User: The target is an HTH araC/xylS-type domain-containing protein from the FCB group.

Target sequence: MTELNIKNMVCDRCIHVVKGELKKIGYETADVGLGYVKIDQNLNKESREKIGNLLSSFGFELLDSDKAKMIERIKNLVISRIHHTDELDLKVNWSTLLSTQLNHDYSFISSLFSSVEGITLEQYIIRQKIERVKELLFYDELSLKEIAYKLDYSSVQHLSTQFKKLQDKHLQILK

Starting binder sequence: MSFPEEFFKRVARLKKMERESPNWTPEDRKRFEELKAELFDMMKKELGENSEEYKDYMDMYEDYMAWQ

The predicted pose of the binder on its target:
């Protein structure tokens, strides 16, 4: 069983085209969905290259499993640091944390993340921080001032502005 | 307490009441609507109903109330 992760495969028509083309080259039972192809056999290097070339002819890019695992690892590190730490405040150099844990420079990590996820890594971190703000407000154990300090906002106003920016970026993503 | 602090405190209170809505008495529902009206009146007084800042805070209110 081989799972292939596909960059830019974002529409249902794309799925039908890819499924049809894979059938023509011998992969009739392939499970094709948004961002993935699952094939019920192991692929040698030659077959994987053939599928990659086919996908490229339609403007898609085959994302190898190591890059997909790195995206998952990036998300888990961010979520763990923001949501699952007992530390008094969130003072983290994200570039140092992520580059050290993933053994890649930050520019590579950031570029990969945006190319796969469609939002910047910085935007993703802001989303996770604001989700944590909503949780902490709901639990009513910390004042907004204490929440801002805990999550490394310079002020309540800075937190409010960041919360506002998330709304604008959410609308942009939906369009 | 600053306006942003007061806003988020009141929105969080409304969100907690909303999650308890299946168990509401008629008095609880009336209290929720009163607190909601008080929040919107505070926003209008502080920001001006036609301002961009009022619209921004209304968007944040709606986002938090939709939060799961």
């Amino acid at each position: 069983m081989t799972e292939l992760n596909i960059k830019n495969m974002v529409c249902d028509r794309c799925i039908h085209v890819v499924k049809g083309e894979l059938k023509k080259i011998g992969y009739e039972t392939a499970d094709v969905g948004l961002g993935y192809v699952k094939i019920d056999q192991n692929l040698n290097k030659e077959s994987r290259e053939k599928i990659g070339n086919l996908l490229s002819s339609f403007g898609f890019e085959l994302l190898d499993s190591d890059k997909a695992k790195m995206i998952e690892r990036i998300k888990n590190l961010v979520i763990s640091r923001i949501h699952h730490t007992d530390e008094l405040d969130l003072k983290v150099n994200w570039s140092t944390l992520l580059s050290t844990q993933l053994n890649h420079d930050y520019s590579f990590i950031s570029s990969l993340f945006s190319s796969v996820e469609g939002i910047t890594l910085e935007q993703y971190i802001i989303r996770q921080k604001i989700e944590r703000v909503k949780e902490l407000l709901f639990y009513d154990e910390l004042s907004l001032k204490e929440i801002a300090y805990k999550l490394d906002y310079s002020s309540v106003q800075h937190l409010s502005t960041q919360f506002k920016k998330l709304q604008d970026k959410h609308l942009q993503i939906l369009k | 307490m600053s306006f942003p602090e007061e806003f988020f405190k009141r929105v969080a209170r409304l969100k907690k009441m909303e999650r308890e809505s299946p168990n509401w008495t008629p008095e609880d529902r009336k209290r929720f609507e009163e607190l909601k009206a008080e929040l919107f009146d505070m926003m209008k007084k502080e920001l001006g109903e036609n301002s961009e800042e009022y619209k921004d805070y209304m968007d944040m209110y709606e986002d938090y109330m939709a939060w799961q």

Model: Every structure and outcome here is a computational prediction, with no experimental check.

User: Is binding to the target diminished in the K15M + W67S variant?

Model: Yes, predicted binding is greatly diminished, and the binder no longer settles into a reliable pose. In the starting design, our first template, K15 in helix 1 rests against target F138. W67, in the binder's tail, hydrogen-bonds to target E131 and lies against K134, E135 and F138. Serine is probably too small to cover that patch, but this round cannot separate the mutations.

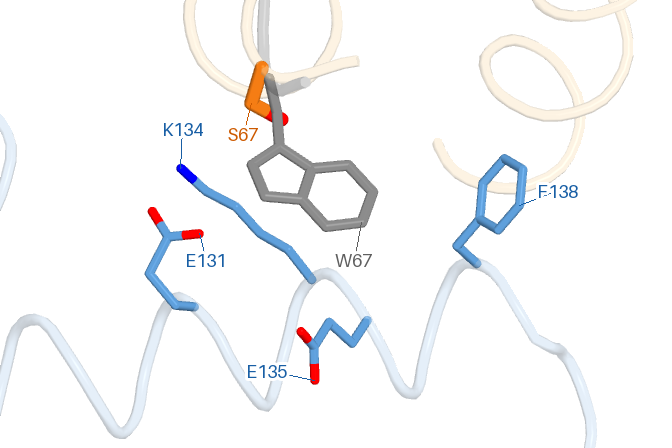
W67S laid onto the template's pose by target E131, K134, E135 and F138, with the old side chain gray, the new one orange and target residues blue. Each close-up shows one of several predicted models, with close polar atoms joined by dashes; the description keeps to bonds found in a majority of the models.

User: Does R19M + W67T weaken the interaction with the target?

Model: Yes, the modelled interaction weakens sharply, leaving no dependable pose. The template's R19 also touches target F138 from helix 1. Replacing W67 with a small polar residue is the common thread so far, though R19M may contribute.

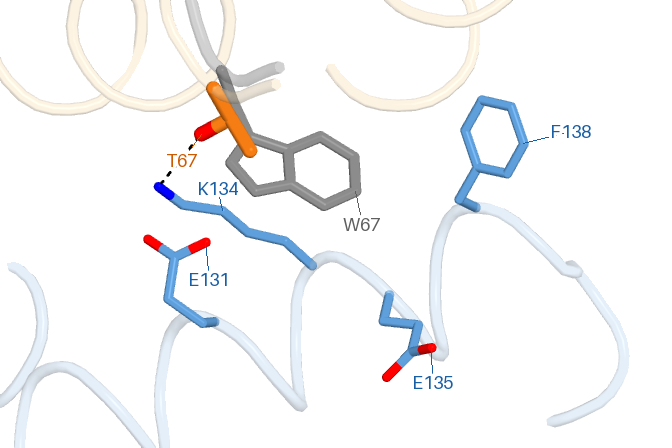
W67T beside target E131, K134, E135 and F138.

User: Is binding gained or reduced with W67Y alone?

Model: Predicted binding is heavily reduced, and the placement is again uncertain. Tyrosine is aromatic and can donate a hydrogen bond, so those properties seem insufficient. The patch probably needs tryptophan's broader ring system, with its NH positioned for target E131.

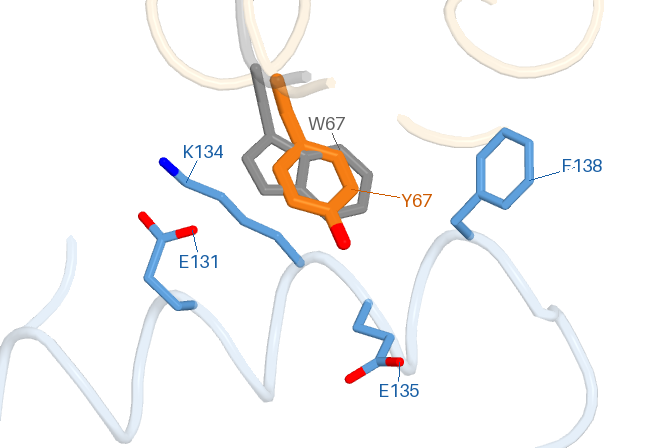
W67Y beside target E131, K134, E135 and F138.

User: What's the binding verdict on E53D?

Model: Indifferent: no real change is predicted, and the template stays. Binder E53, in helix 3, has no persistent contact with the target, and the shorter aspartate only grazes target K164. Keeping the charge at such a peripheral position appears to disturb little.

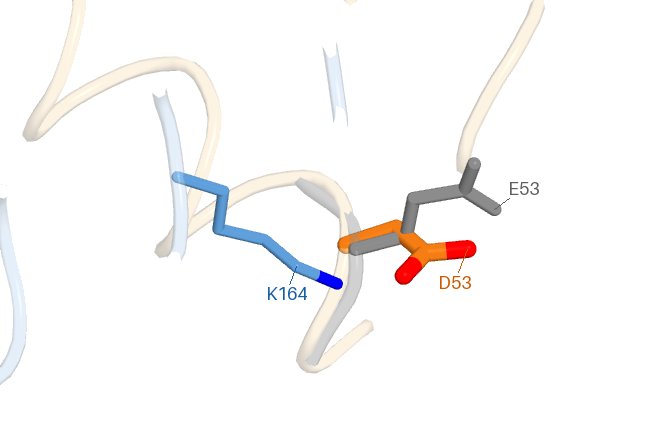
E53D near target K164.

User: Is this binder improved by Y57F + Y64K?

Model: It appears not; predicted binding worsens greatly, with no trustworthy pose. Both tyrosines sit in binder helix 3. Y57 hydrogen-bonds to target S160, while Y64 leans on K134 and hydrogen-bonds to the target backbone at K134 and F138. Phenylalanine lacks the hydroxyl, and lysine puts a positive charge by target K134. Either could be responsible.

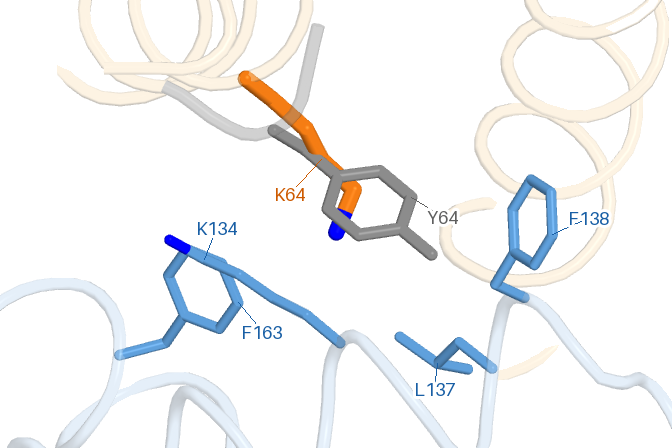
Y64K laid onto the template's pose by target K134, L137, F138 and F163.

User: Would ordering K16Y + D63S give me a better binder than I have now?

Model: No, expect a much worse binder, with no clear docking position. The template's K16, in helix 1, contacts target F138. Its D63, in helix 3, forms a salt bridge with target K134 and a hydrogen bond with Q167. Serine cannot supply that charge, a plausible cost, but the bulky tyrosine could also be at fault.

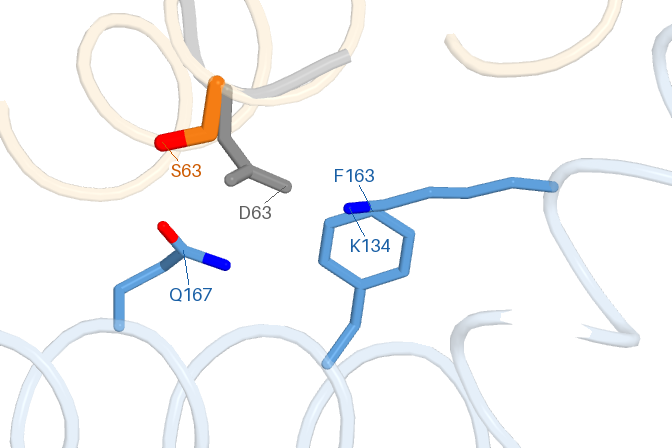
D63S laid onto the template's pose by target K134, F163 and Q167.

User: Is binding diminished in the A12P + M60I variant?

Model: No, predicted binding is about the same, so the template stays. Proline keeps the contact that A12 makes with target L137, despite its tendency to strain helices. In helix 3, isoleucine keeps M60's contact with target F163 but loses K164. Binder Y64 gains target L137, while binder E5 loses target V156. Both replacements are nonpolar, which may explain the tolerance.

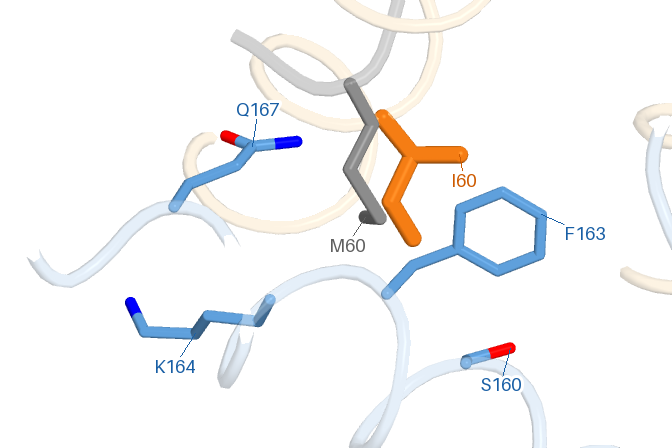
M60I among target S160, F163, K164 and Q167.

User: Does E5R weaken the interaction?

Model: Yes, the predicted interaction is far weaker, and no pose is convincing. Binder E5, early in helix 1, lies against target L144 and V156. Arginine is larger and reverses the charge near target K145, so crowding or repulsion could be the cause.

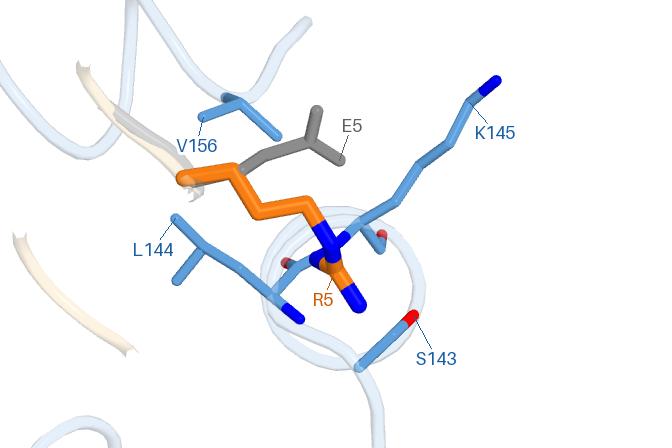
E5R laid onto the template's pose by target S143, L144, K145 and V156.

User: Is binding gained or reduced with E5V?

Model: Much reduced, in the prediction. Valine still touches target L144 and V156, and binder F8 gains target L159, but binder P4 loses V156 and K15 loses F138. Those shifts don't readily explain so large a drop. Glutamate's charge or helix-friendly shape may matter more than a nonpolar match to its neighbours.

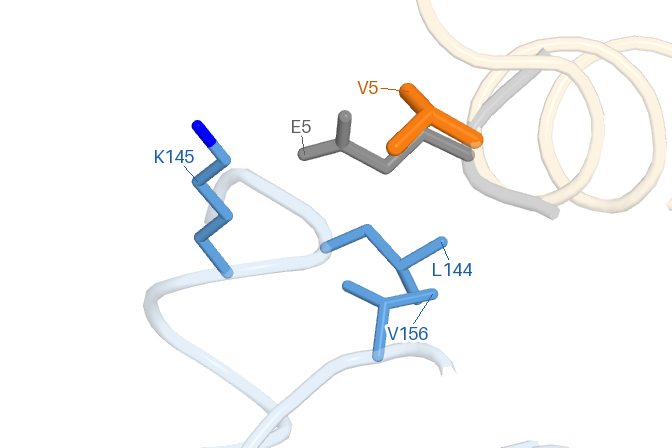
E5V beside target L144, K145 and V156.

User: What's the binding verdict on K16N?

Model: Unfavorable: much weaker predicted binding, with the pose in doubt. Binder K16 lays its long side chain against target F138, near the acidic D140. Asparagine has neither the reach nor the positive charge. This also suggests that K16Y could have contributed to the earlier loss.

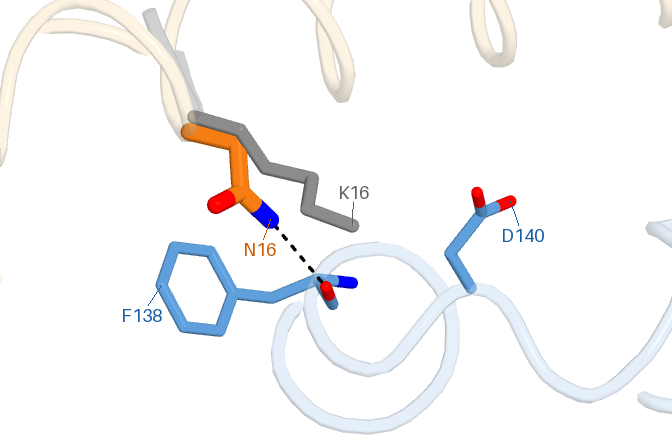
K16N beside target F138 and D140.

User: Is this binder improved by E53D + D59N?

Model: It appears so: predicted binding improves, and this becomes the template. In helix 3, binder D59 only brushed target Q167, whereas the neutral N59 settles against it. D53 makes no lasting contact, and binder P4 loses target V156. Since E53D alone changed little, D59N is the likelier source of the gain, though it is not tested by itself.

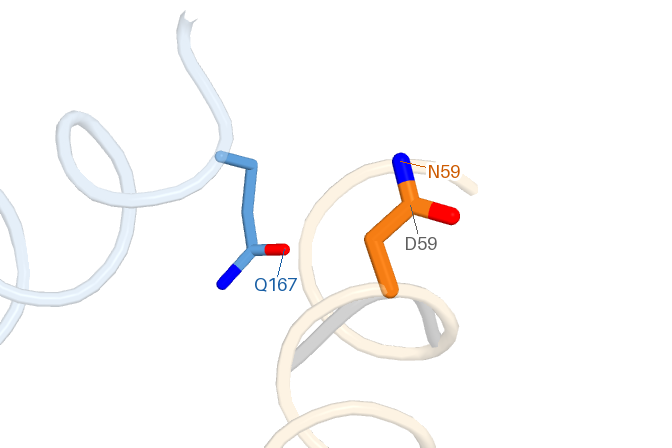
D59N beside target Q167.

User: Would ordering F8Q give me a better binder than the new template?

Model: No, a far worse one is predicted, without a well-defined pose. Binder F8 reaches from helix 1 into a largely hydrophobic patch formed by target L137, L144, S160 and F163. Glutamine probably fills it poorly and buries a polar amide among greasy side chains.

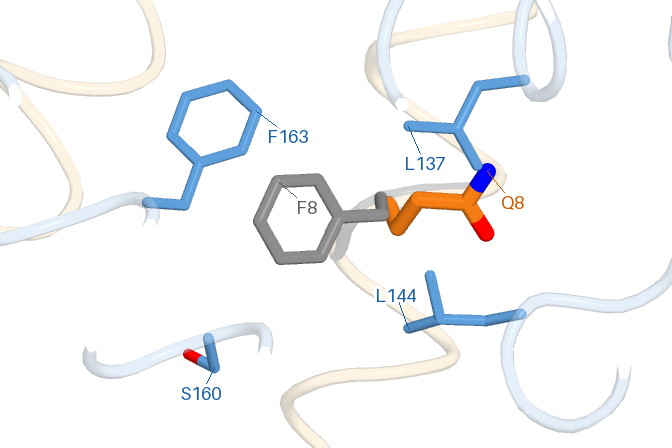
F8Q laid onto the template's pose by target L137, L144, S160 and F163.

User: Is binding diminished in the D56Y variant?

Model: Yes, computed binding is severely diminished. In the template, D56 in helix 3 both touches target K164 and forms a salt bridge with it. Tyrosine keeps the touch but loses the bridge, suggesting that a larger surface cannot substitute for the charge pair.

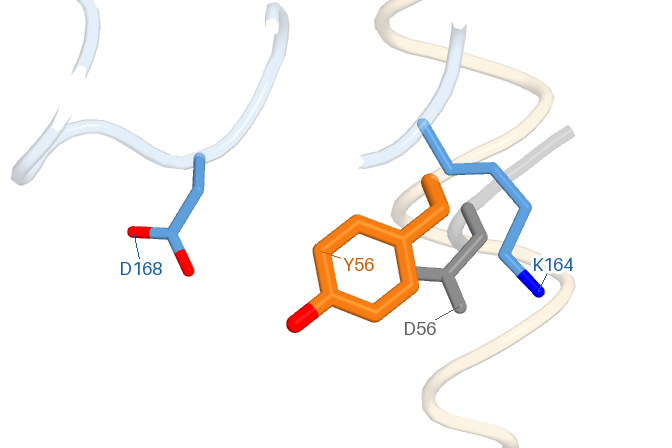
D56Y near target K164 and D168.

User: Does E5Q + D63T weaken the interaction?

Model: Yes, it is predicted to weaken drastically, and the binder's position becomes unreliable. Glutamine keeps the approximate shape of E5, by target L144 and V156, but removes its charge. Threonine gives up D63's salt bridge to target K134. Both fit a need for acidic residues here, but their effects cannot be separated.

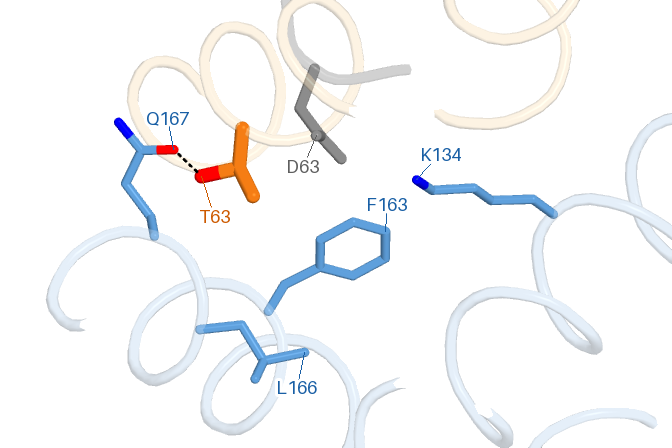
D63T among target K134, F163, L166 and Q167.

User: Is binding gained or reduced with D56N?

Model: Predicted binding is reduced, though less than with tyrosine. Asparagine is nearly aspartate's size and still touches target K164, but the salt bridge goes. At target Q167, binder D63 gains a hydrogen bond and N59 loses contact. Both substitutions at binder position 56 point to the value of its charge, with bulk perhaps an added penalty.

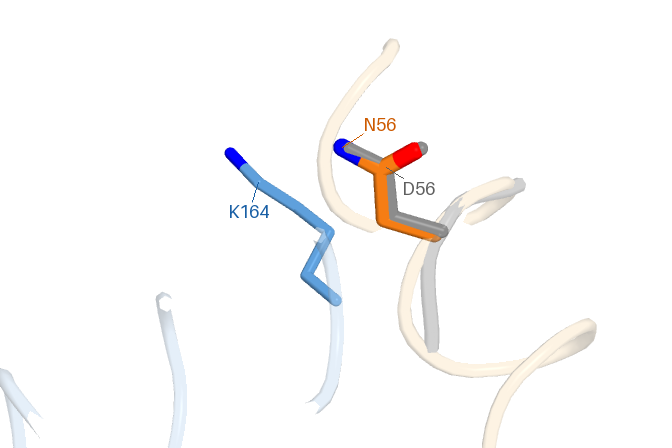
D56N beside target K164.

User: What's the binding verdict on Y57H?

Model: Favorable: stronger binding is predicted, and Y57H joins the template. Binder Y57's hydrogen bond to target S160 disappears, and histidine finds no regular partner. Binder P4 regains target V156 and D63 hydrogen-bonds to Q167, while N59 loses Q167 and D56 sits close to the like-charged target D168. These mixed changes don't clearly explain the gain, though the smaller ring may let the helices seat better. The S160 bond seems dispensable, which shifts suspicion to Y64K in the earlier pair.

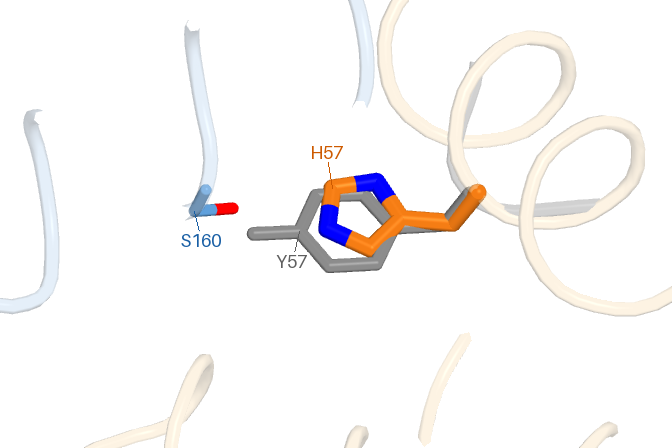
Y57H near target S160.

User: Is this binder improved by F8L + E20K?

Model: It appears not; predicted binding hardly changes, so neither is kept. Leucine holds on to target L144 and F163 but loses L137 and S160. Binder position 20, in helix 1, stays off the interface. Binder N59 and M60 gain target Q167, and D63 gains a salt bridge to K175. Binder D56 loses both its K164 bridge and its unfavorable closeness to D168. These trades may cancel, and leucine's hydrophobicity plausibly explains why it fares better than glutamine.

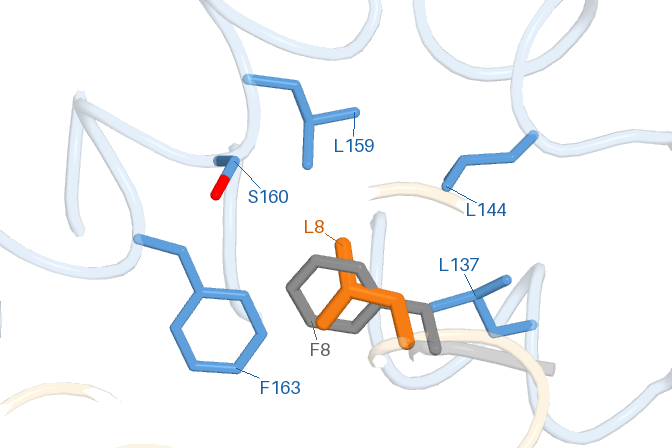
F8L among target L137, L144, L159, S160 and F163.

User: Would ordering A12G give me a better binder than I have now?

Model: No, expect a worse binder. Glycine removes the methyl group that binder A12 sets against target L137, and binder P4 loses target V156. Proline kept the L137 contact and was tolerated alongside M60I, so the missing side chain is a likely cause, perhaps with added helix flexibility.

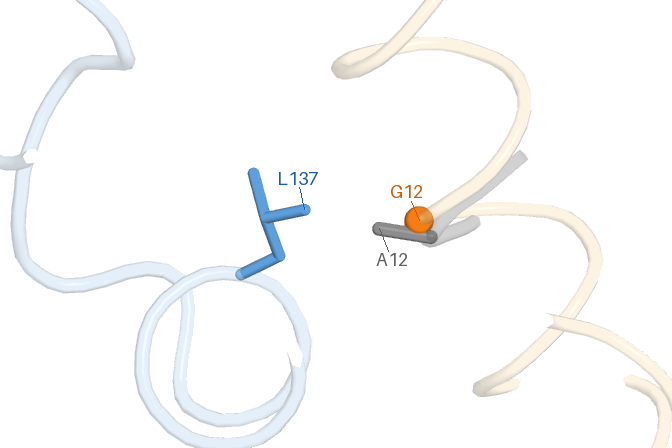
A12G beside target L137.

User: Which design comes out best overall?

Model: The one carrying E53D + Y57H + D59N, all in helix 3. It is predicted to bind far better than the start, with a confidently modelled interface.

Its sequence: MSFPEEFFKRVARLKKMERESPNWTPEDRKRFEELKAELFDMMKKELGENSEDYKDHMNMYEDYMAWQ

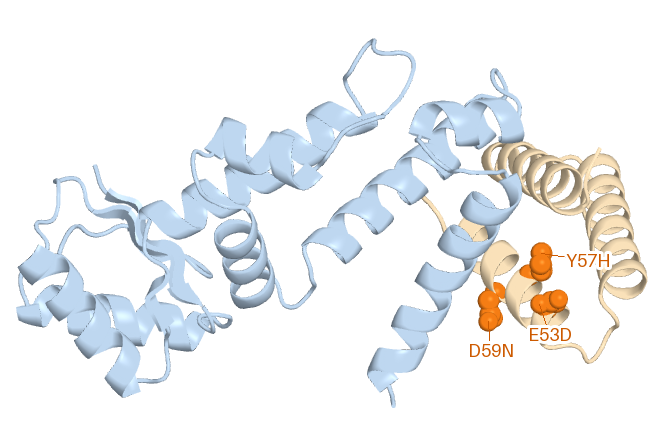
The whole final complex, with the target pale blue, the binder pale orange and the side chains that differ from the start as orange spheres.

User: What does this target want from a binder?

Model: The predictions favor nonpolar contacts bordered by well-placed charges. Binder helix 1 needs a hydrophobic residue at 8, phenylalanine or possibly leucine, for target L144 and F163, and a small nonpolar side chain at 12 for L137. Glutamate is preferred at binder position 5. Binder K15, K16 and R19 line target F138, with K16 also bridging to D140 in the final model.

In binder helix 3, the predictions favor D56 facing target K164, a nonpolar residue at 60 for F163, histidine over tyrosine at 57 and probably asparagine at 59. Binder D63 and Y64 look worth keeping for target K134, although they change only in paired mutations. The tail needs W67 for target E131, K134, E135 and F138.

In the binder, avoid shrinking W67, even to tyrosine, shortening K16, making position 8 polar, putting glycine at 12 or removing the negative charge at 5 or 56.